# Editing a minibinder against an ImmA/IrrE family metallo-endopeptidase

Target, a Microbacteriaceae ImmA/IrrE family metallo-endopeptidase (possibly one domain of it): MLELLRLASERGVTVHACHLPGDMLGCYEPGAERIWFDLRLTPHERRSVIAHELGHHHYGHRESTPRNERLANRYAARLLIDPEEYAQAERLYSEAEAIADELRVTVKIIESYRTLCLGPESMLRSA

Starting binder, 63 residues: MELSEEEKEEKVDELFDEILEQALKKNFLVIDPKKLKKIEAEFAKFLKKNHPELYRFFKRKYQ

Structure prediction before any mutation:
């Protein structure tokens, strides 16, 4: 969490905790450079949501399209997942839920890492 | 007694999250750069007093 908050601070993004309406977990307020997250989030969810909203800031997103969500998810996965730690966790657990708990992220981040960061065949051995 | 650099990072992160969780339980929280510096200073004092090995790691990494 500290690293995410320092990153937000370095980028001039403020982070706000409040009760969000409905099932909203977090949001990014373009123009105002504000991230909001819901107070009911677990620590793992909070990390994942803040990283995702930082993705929206990074790309300058102004609306939540499926493409923009995929870009923010990939950004968050790259930010939160150390490839060596992921590889170690994957040797111990096959289920995304167990890996997510080990790496202190949500299942959504693990799924995003697998589909958007690893890709099929893109990580072939060099020799 | 010898923690790896990775283990120290994990413990520092866990301890910071615990302090942040306590702050969140009390009220709404706004974290701007000035507030963050204050939180970091308080956390550093906590580590120096209670976890000197982690304090040295924290200073090295975040200073």
């Amino acid at each position: 969490m500290l690293e995410l908050l320092r990153l937000a601070s370095e980028r001039g993004v403020t982070v706000h905790a409040c009760h969000l309406p409905g099932d909203m977990l977090g949001c990014y307020e373009p123009g105002a450079e504000r991230i909001w997250f819901d107070l009911r989030l677990t620590p793992h969810e909070r990390r994942s949501v803040i990283a995702h909203e930082l993705g929206h800031h990074h790309y300058g997103h102004r609306e939540s399209t499926p493409r923009n969500e995929r870009l923010a998810n990939r950004y968050a996965a790259r930010l939160l997942i150390d490839p060596e730690e992921y590889a170690q966790a994957e040797r111990l657990y096959s289920e995304a839920e167990a890996i997510a708990d080990e790496l202190r992220v949500t299942v959504k981040i693990i799924e995003s890492y697998r589909t958007l960061c690893l890709g099929p065949e893109s990580m072939l051995r060099s020799a | 007694m010898e923690l790896s650099e990775e283990e120290k990072e994990e413990k520092v992160d866990e301890l910071f999250d615990e302090i942040l969780e306590q702050a969140l339980k009390k009220n709404f929280l706004v974290i701007d750069p000035k507030k963050l510096k204050k939180i970091e200073a308080e956390f550093a004092k906590f580590l120096k007093k209670n976890h000197p090995e982690l304090y040295r790691f924290f200073k090295r990494k975040y200073q």

The site on the target includes an N-terminal helix (Leu2, Glu3, Leu5, Arg6 and Ser9, preceded by Met1), strand residues Thr14 to Ala17 and Phe37, and nearby Leu39, Pro43, Arg46, Glu85 and Arg104. All structures and binding outcomes here are computed, and none has been checked by experiment.

Each candidate is made from, and compared with, the baseline: the best binder so far.

## p.Glu6Tyr

Q: Binder Glu6, in helix 1, lies near the like-charged target Glu85. Does p.Glu6Tyr leave binding intact?

A: Yes, predicted binding is essentially untouched. Tyrosine rests against Glu85, but removing the repulsion apparently matters little. The baseline stays.

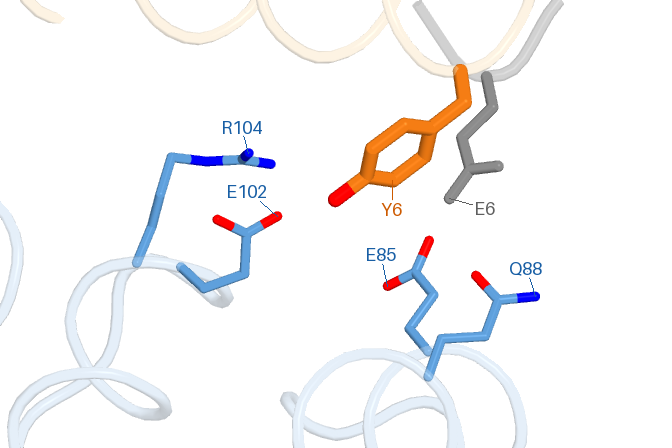
p.Glu6Tyr near target Glu85, Gln88, Glu102 and Arg104, with the old side chain gray, the new one orange and target residues blue. Dashes in these pictures mark polar contacts in a single prediction; the description keeps to bonds found in a majority of the models.

## p.Leu29Arg

Q: Binder Leu29, in a loop, forms a backbone hydrogen bond with target Ala17. Does p.Leu29Arg reduce binding?

A: No, it increases predicted binding and becomes the baseline. Arginine keeps that bond and lies against target Leu39, while binder Phe28 and Glu40 lose packing on target Cys18 and Arg6, respectively. Its long stem and charged tip may suit a partly exposed position.

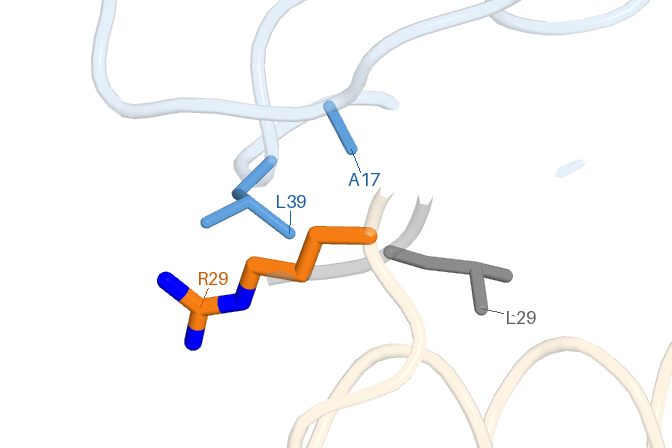
p.Leu29Arg with target Ala17 and Leu39.

## p.Glu6Lys

Q: Binder Glu6 now has no lasting target contact. Would p.Glu6Lys hurt the binder's grip?

A: No, modelled binding holds steady. Lysine forms a salt bridge with target Glu85, but this pairing is probably too peripheral to count. The baseline is unchanged.

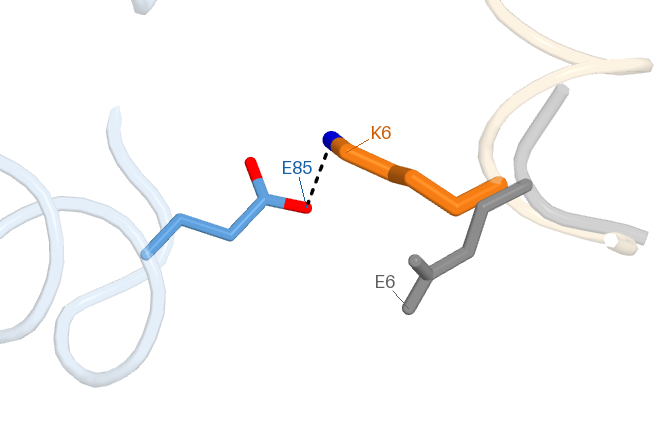
p.Glu6Lys with target Glu85.

## p.Asp17Ala and p.Arg29Leu

Q: Binder Asp17, in helix 1, grazes target Met1, Pro43 and Arg46, while binder Arg29 bonds to target Ala17 and touches Leu39. Do p.Asp17Ala and p.Arg29Leu together undermine the baseline?

A: Yes, predicted binding falls, and both are dropped. The alanine makes no stable contact. The leucine keeps the backbone bond and touches target Ala17 and Leu39, so reaching Leu39 cannot alone explain arginine's advantage. Undoing the earlier gain probably contributes, but the alanine's share is unknown.

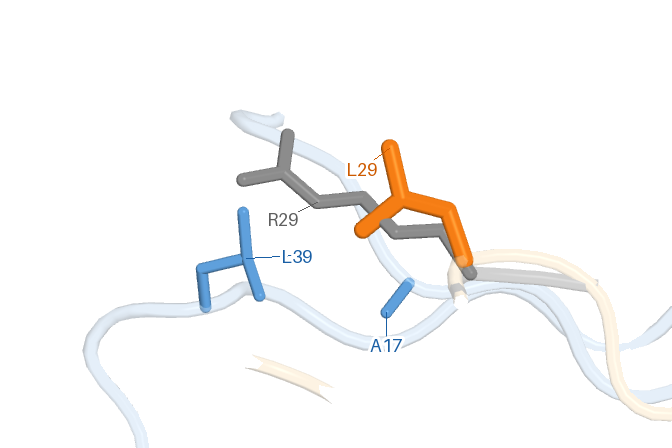
p.Arg29Leu with target Ala17 and Leu39.

## p.Phe16Tyr

Q: Binder Phe16, in helix 1, sits against target Met1, Leu2 and Leu5. Is binding impaired by p.Phe16Tyr?

A: Yes, predicted binding is severely impaired, and the edit is discarded. No reliable bound arrangement emerges. This hydrophobic patch likely fits phenylalanine closely, with no room or partner for a hydroxyl.

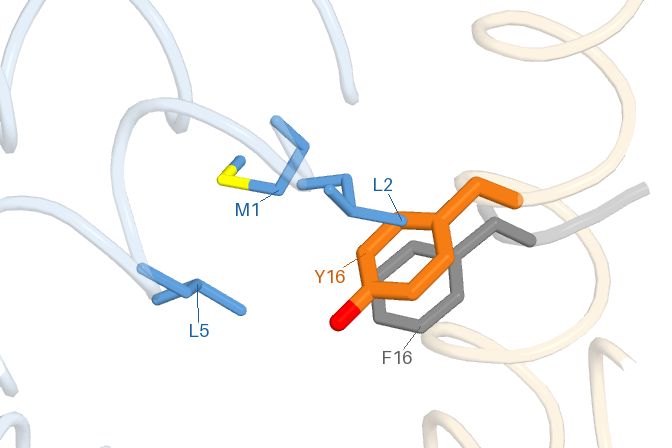
p.Phe16Tyr with target Met1, Leu2 and Leu5.

## p.Asp17Ser

Q: Binder Asp17 only brushes target Met1, Pro43 and Arg46. Does p.Asp17Ser leave binding intact?

A: No, it greatly impairs modelled binding, so aspartate stays. The binder can no longer be placed with confidence. Such light contacts do not explain the loss, though a negative charge near target Arg46 may matter.

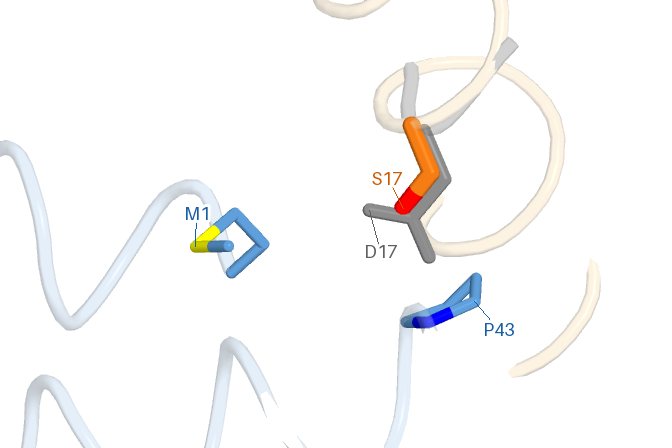
p.Asp17Ser with target Met1 and Pro43.

## p.Ile31Leu

Q: Binder Ile31, in the loop, touches target Leu5 and shares a backbone hydrogen bond with target Val15. Does p.Ile31Leu reduce binding?

A: Yes, it reduces predicted binding and is not kept. Leucine retains both contacts and adds packing on Val15. However, binder Arg29 loses its backbone bond to target Ala17, and binder Leu36 leaves target Arg6. Beta-branched isoleucine may better hold the loop in a strand-like shape.

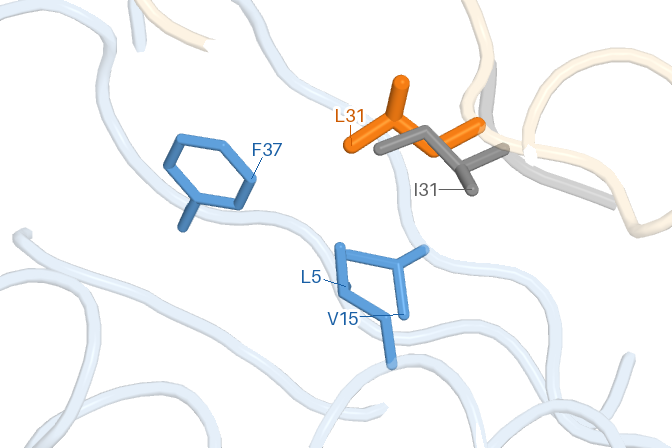
p.Ile31Leu with target Leu5, Val15 and Phe37.

## p.Tyr62Gln

Q: Binder Tyr62, in helix 3, covers target Leu2, Glu3 and Arg6, hydrogen bonding to the last two. Would p.Tyr62Gln hurt the binder's grip?

A: Yes, it is expected to weaken binding, so tyrosine remains. Glutamine offers only a hydrogen bond to Arg6. Binder Lys61 loses its salt bridge to target Glu3, although binder Leu20 reaches target Leu5. The ring's broad surface is probably missed.

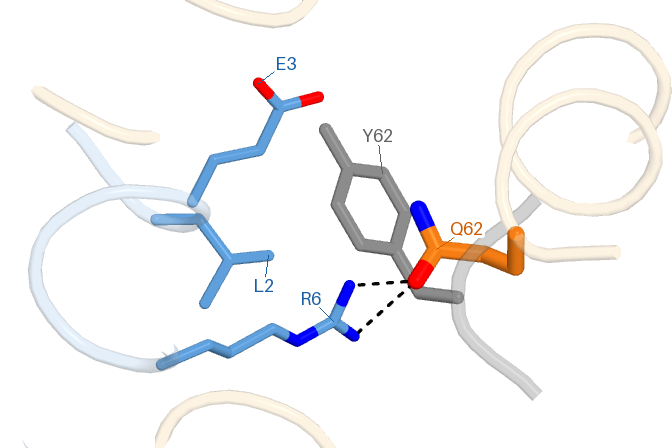
p.Tyr62Gln with target Leu2, Glu3 and Arg6.

## p.Phe16Val and p.Leu24Ala

Q: In helix 1, binder Phe16 meets target Met1, Leu2 and Leu5, and binder Leu24 meets target Phe37. Do p.Phe16Val and p.Leu24Ala together undermine the baseline?

A: Yes, predicted binding drops sharply, and neither is kept. No convincing complex forms. Shrinking two hydrophobic side chains likely leaves gaps, though the blame cannot be divided.

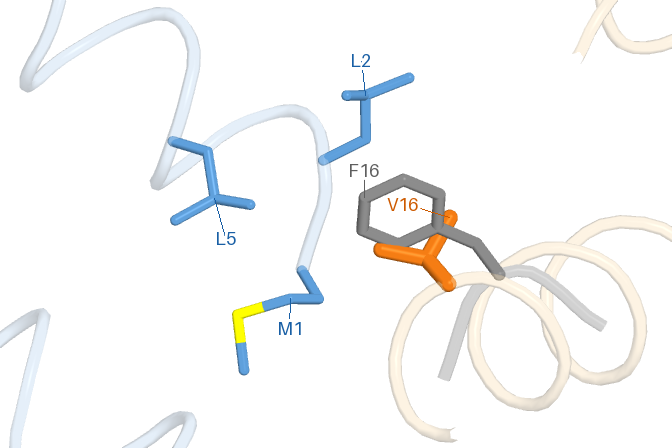
p.Phe16Val with target Met1, Leu2 and Leu5.

## p.Leu24Arg

Q: Binder Leu24 leans on target Phe37. Is binding impaired by p.Leu24Arg?

A: Yes, badly impaired in the prediction, and leucine stays. The binder finds no dependable position. Arginine probably brings excess length and charge to a hydrophobic spot near target Arg46.

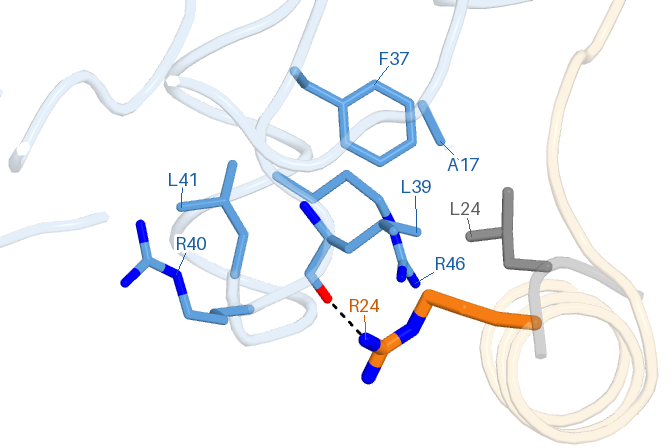
p.Leu24Arg with target Phe37, Leu39, Arg40 and Arg46.

## p.Asp17Glu

Q: Binder Asp17 makes glancing contact with target Met1, Pro43 and Arg46. Does p.Asp17Glu leave binding intact?

A: No, it impairs computed binding and is set aside. Glutamate packs against Met1 and Pro43 and forms a salt bridge with Arg46, while binder Leu20 gains target Leu5. These added contacts do not explain the decline. The position may need aspartate's short length as well as its charge.

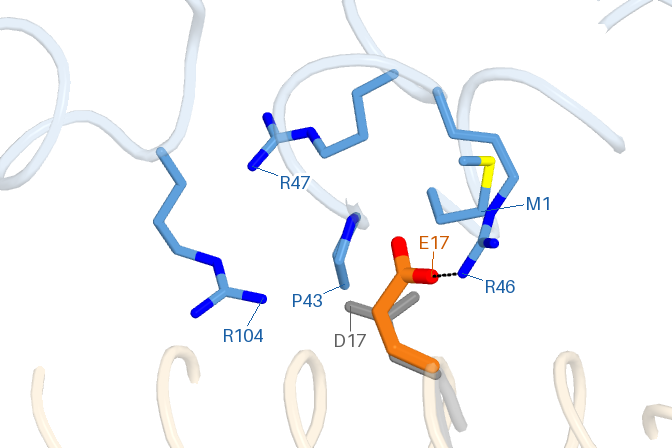
p.Asp17Glu with target Met1, Pro43 and Arg46.

## p.Pro33Ala

Q: Binder Pro33, in helix 2, just skims target Ser9. Does p.Pro33Ala reduce binding?

A: No, it increases predicted binding and joins the baseline. Alanine touches Ser9 just as lightly, so contacts give no explanation. Releasing proline's backbone constraint may let the helix settle better.

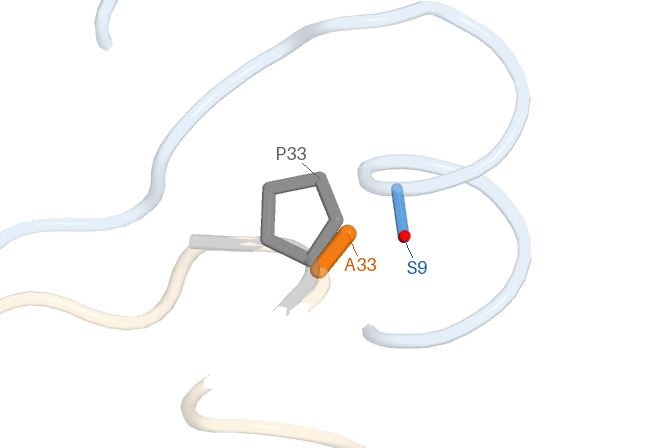
p.Pro33Ala with target Ser9.

## p.Val30Ala

Q: Binder Val30, in the loop, rests on target His16. Would p.Val30Ala hurt the binder's grip?

A: Yes, it would weaken modelled binding, so valine is retained. Alanine still touches His16, but binder Ile31 loses target Leu5, and binder Tyr62 loses its hydrogen bond to target Glu3. Valine's branching may keep the loop extended.

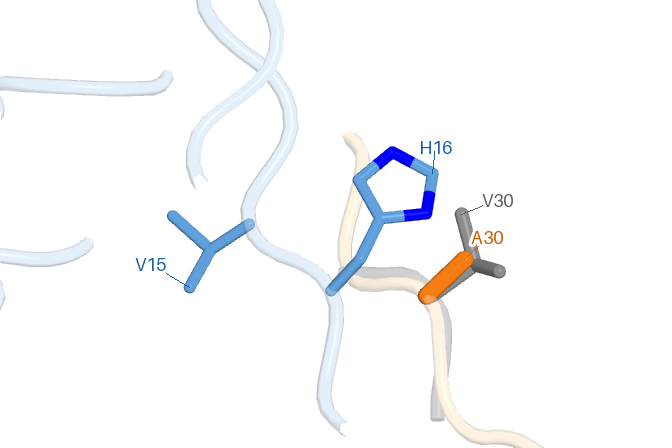
p.Val30Ala with target Val15 and His16.

## p.Glu40Arg

Q: Binder Glu40, in helix 2, touches target Leu2 and forms a salt bridge with target Arg6. Does p.Glu40Arg undermine the baseline?

A: Yes, predicted binding suffers heavily, and the edit is rejected. No trustworthy binding mode remains, probably because attraction to Arg6 turns into repulsion.

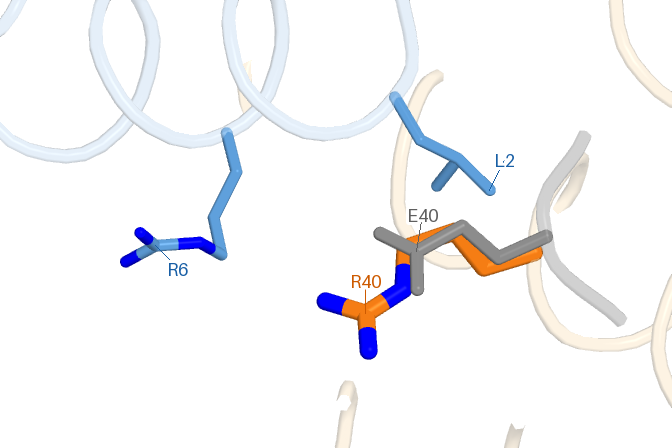
p.Glu40Arg with target Leu2 and Arg6.

## p.Val30His and p.Lys61Arg

Q: Binder Val30 contacts target His16, and binder Lys61, in helix 3, now hardly reaches target Glu3. Is binding impaired by p.Val30His with p.Lys61Arg?

A: Yes, predicted binding is impaired, and the baseline stands. The histidine still meets His16, while the arginine has no settled partner. Binder Arg29 loses target Leu39, and binder Tyr62 loses its hydrogen bond to target Glu3 and its packing on Arg6. Losing valine's branching could again matter, but neither edit is isolated.

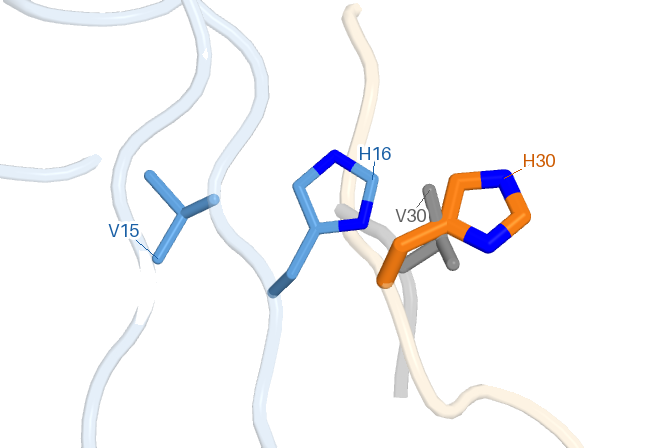
p.Val30His with target Val15 and His16.

## p.Glu9Lys

Q: Binder Glu9, in helix 1, sits close to the like-charged target Glu3. Does p.Glu9Lys leave binding intact?

A: Yes, and it improves predicted binding, giving a new baseline. Lysine forms a salt bridge with Glu3. Replacing repulsion with attraction here seems to outweigh binder Tyr62 losing its hydrogen bond to target Glu3 and its packing on Arg6.

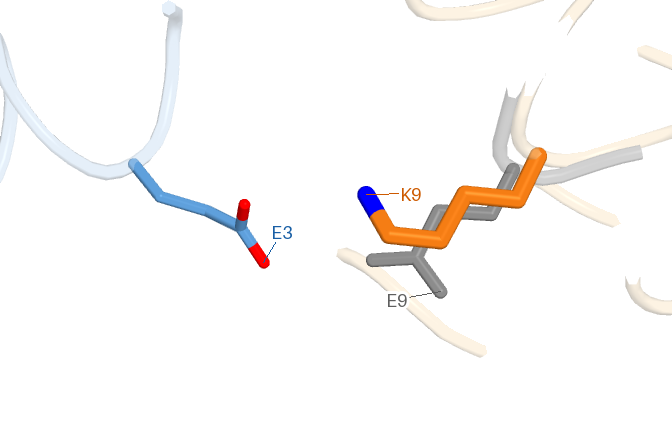
p.Glu9Lys with target Glu3.

## p.Leu20Phe and p.Asn27Gly

Q: Binder Leu20, in helix 1, touches target Met1, while binder Asn27, in the loop, has no regular partner. Do p.Leu20Phe and p.Asn27Gly together reduce binding?

A: No, they increase computed binding, and both are kept. Phenylalanine spans target Met1, Leu5, Phe37 and Arg46, while glycine makes no lasting contact. Binder Ile31 and Glu40 gain packing on target Val15 and Arg6, respectively, and binder Glu6 again nears target Glu85. The ring may fill a hollow and glycine may ease a turn, but their contributions cannot be separated.

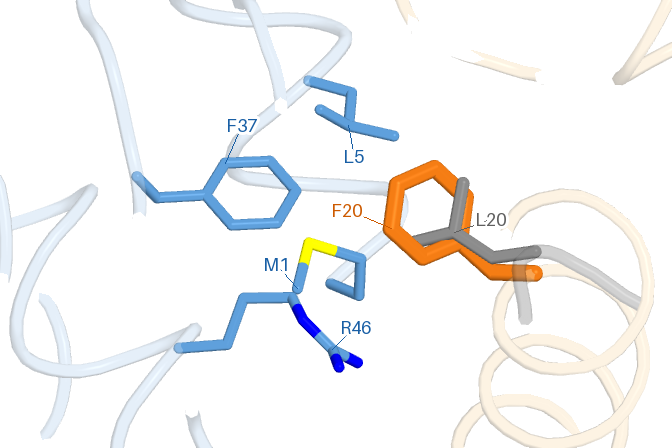
p.Leu20Phe with target Met1, Leu5, Phe37 and Arg46.

## The resulting binder

The best design overall carries p.Glu9Lys, p.Leu20Phe, p.Asn27Gly, p.Leu29Arg and p.Pro33Ala. Its interface is confidently modelled, and its predicted binding is far better than the starting binder's.

Final sequence: MELSEEEKKEKVDELFDEIFEQALKKGFRVIDAKKLKKIEAEFAKFLKKNHPELYRFFKRKYQ

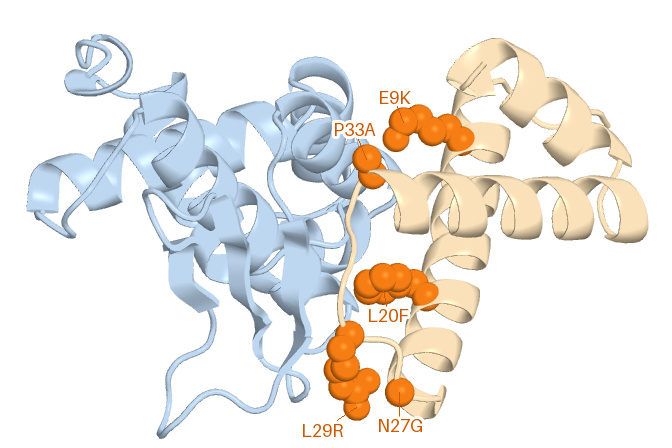
The whole final complex, with the target pale blue, the binder pale orange and side chains that differ from the start as orange spheres.

## What this target wants

The predictions favor hydrophobic cover over target Met1, Leu2, Leu5 and Phe37, supplied by binder Phe16, Leu24 and Phe20 (the last tested only alongside Gly27). They favor a loop whose backbone pairs with target Val15 and Ala17, with arginine at binder position 29, beta-branched Val30 and Ile31, and alanine over proline at 33.

Around the target's N-terminal helix, they favor binder Lys9 facing Glu3, binder Glu40 facing Arg6, and the ring of binder Tyr62 across both. Binder position 17 does best with aspartate, while position 6 tolerates either charge or tyrosine.

The predictions argue against a hydroxyl on the ring at binder position 16, arginine at 24 or 40, and shrinking 16 and 24 together. They also warn against judging an edit by added contacts alone, since a new salt bridge can accompany a gain, no change or a loss.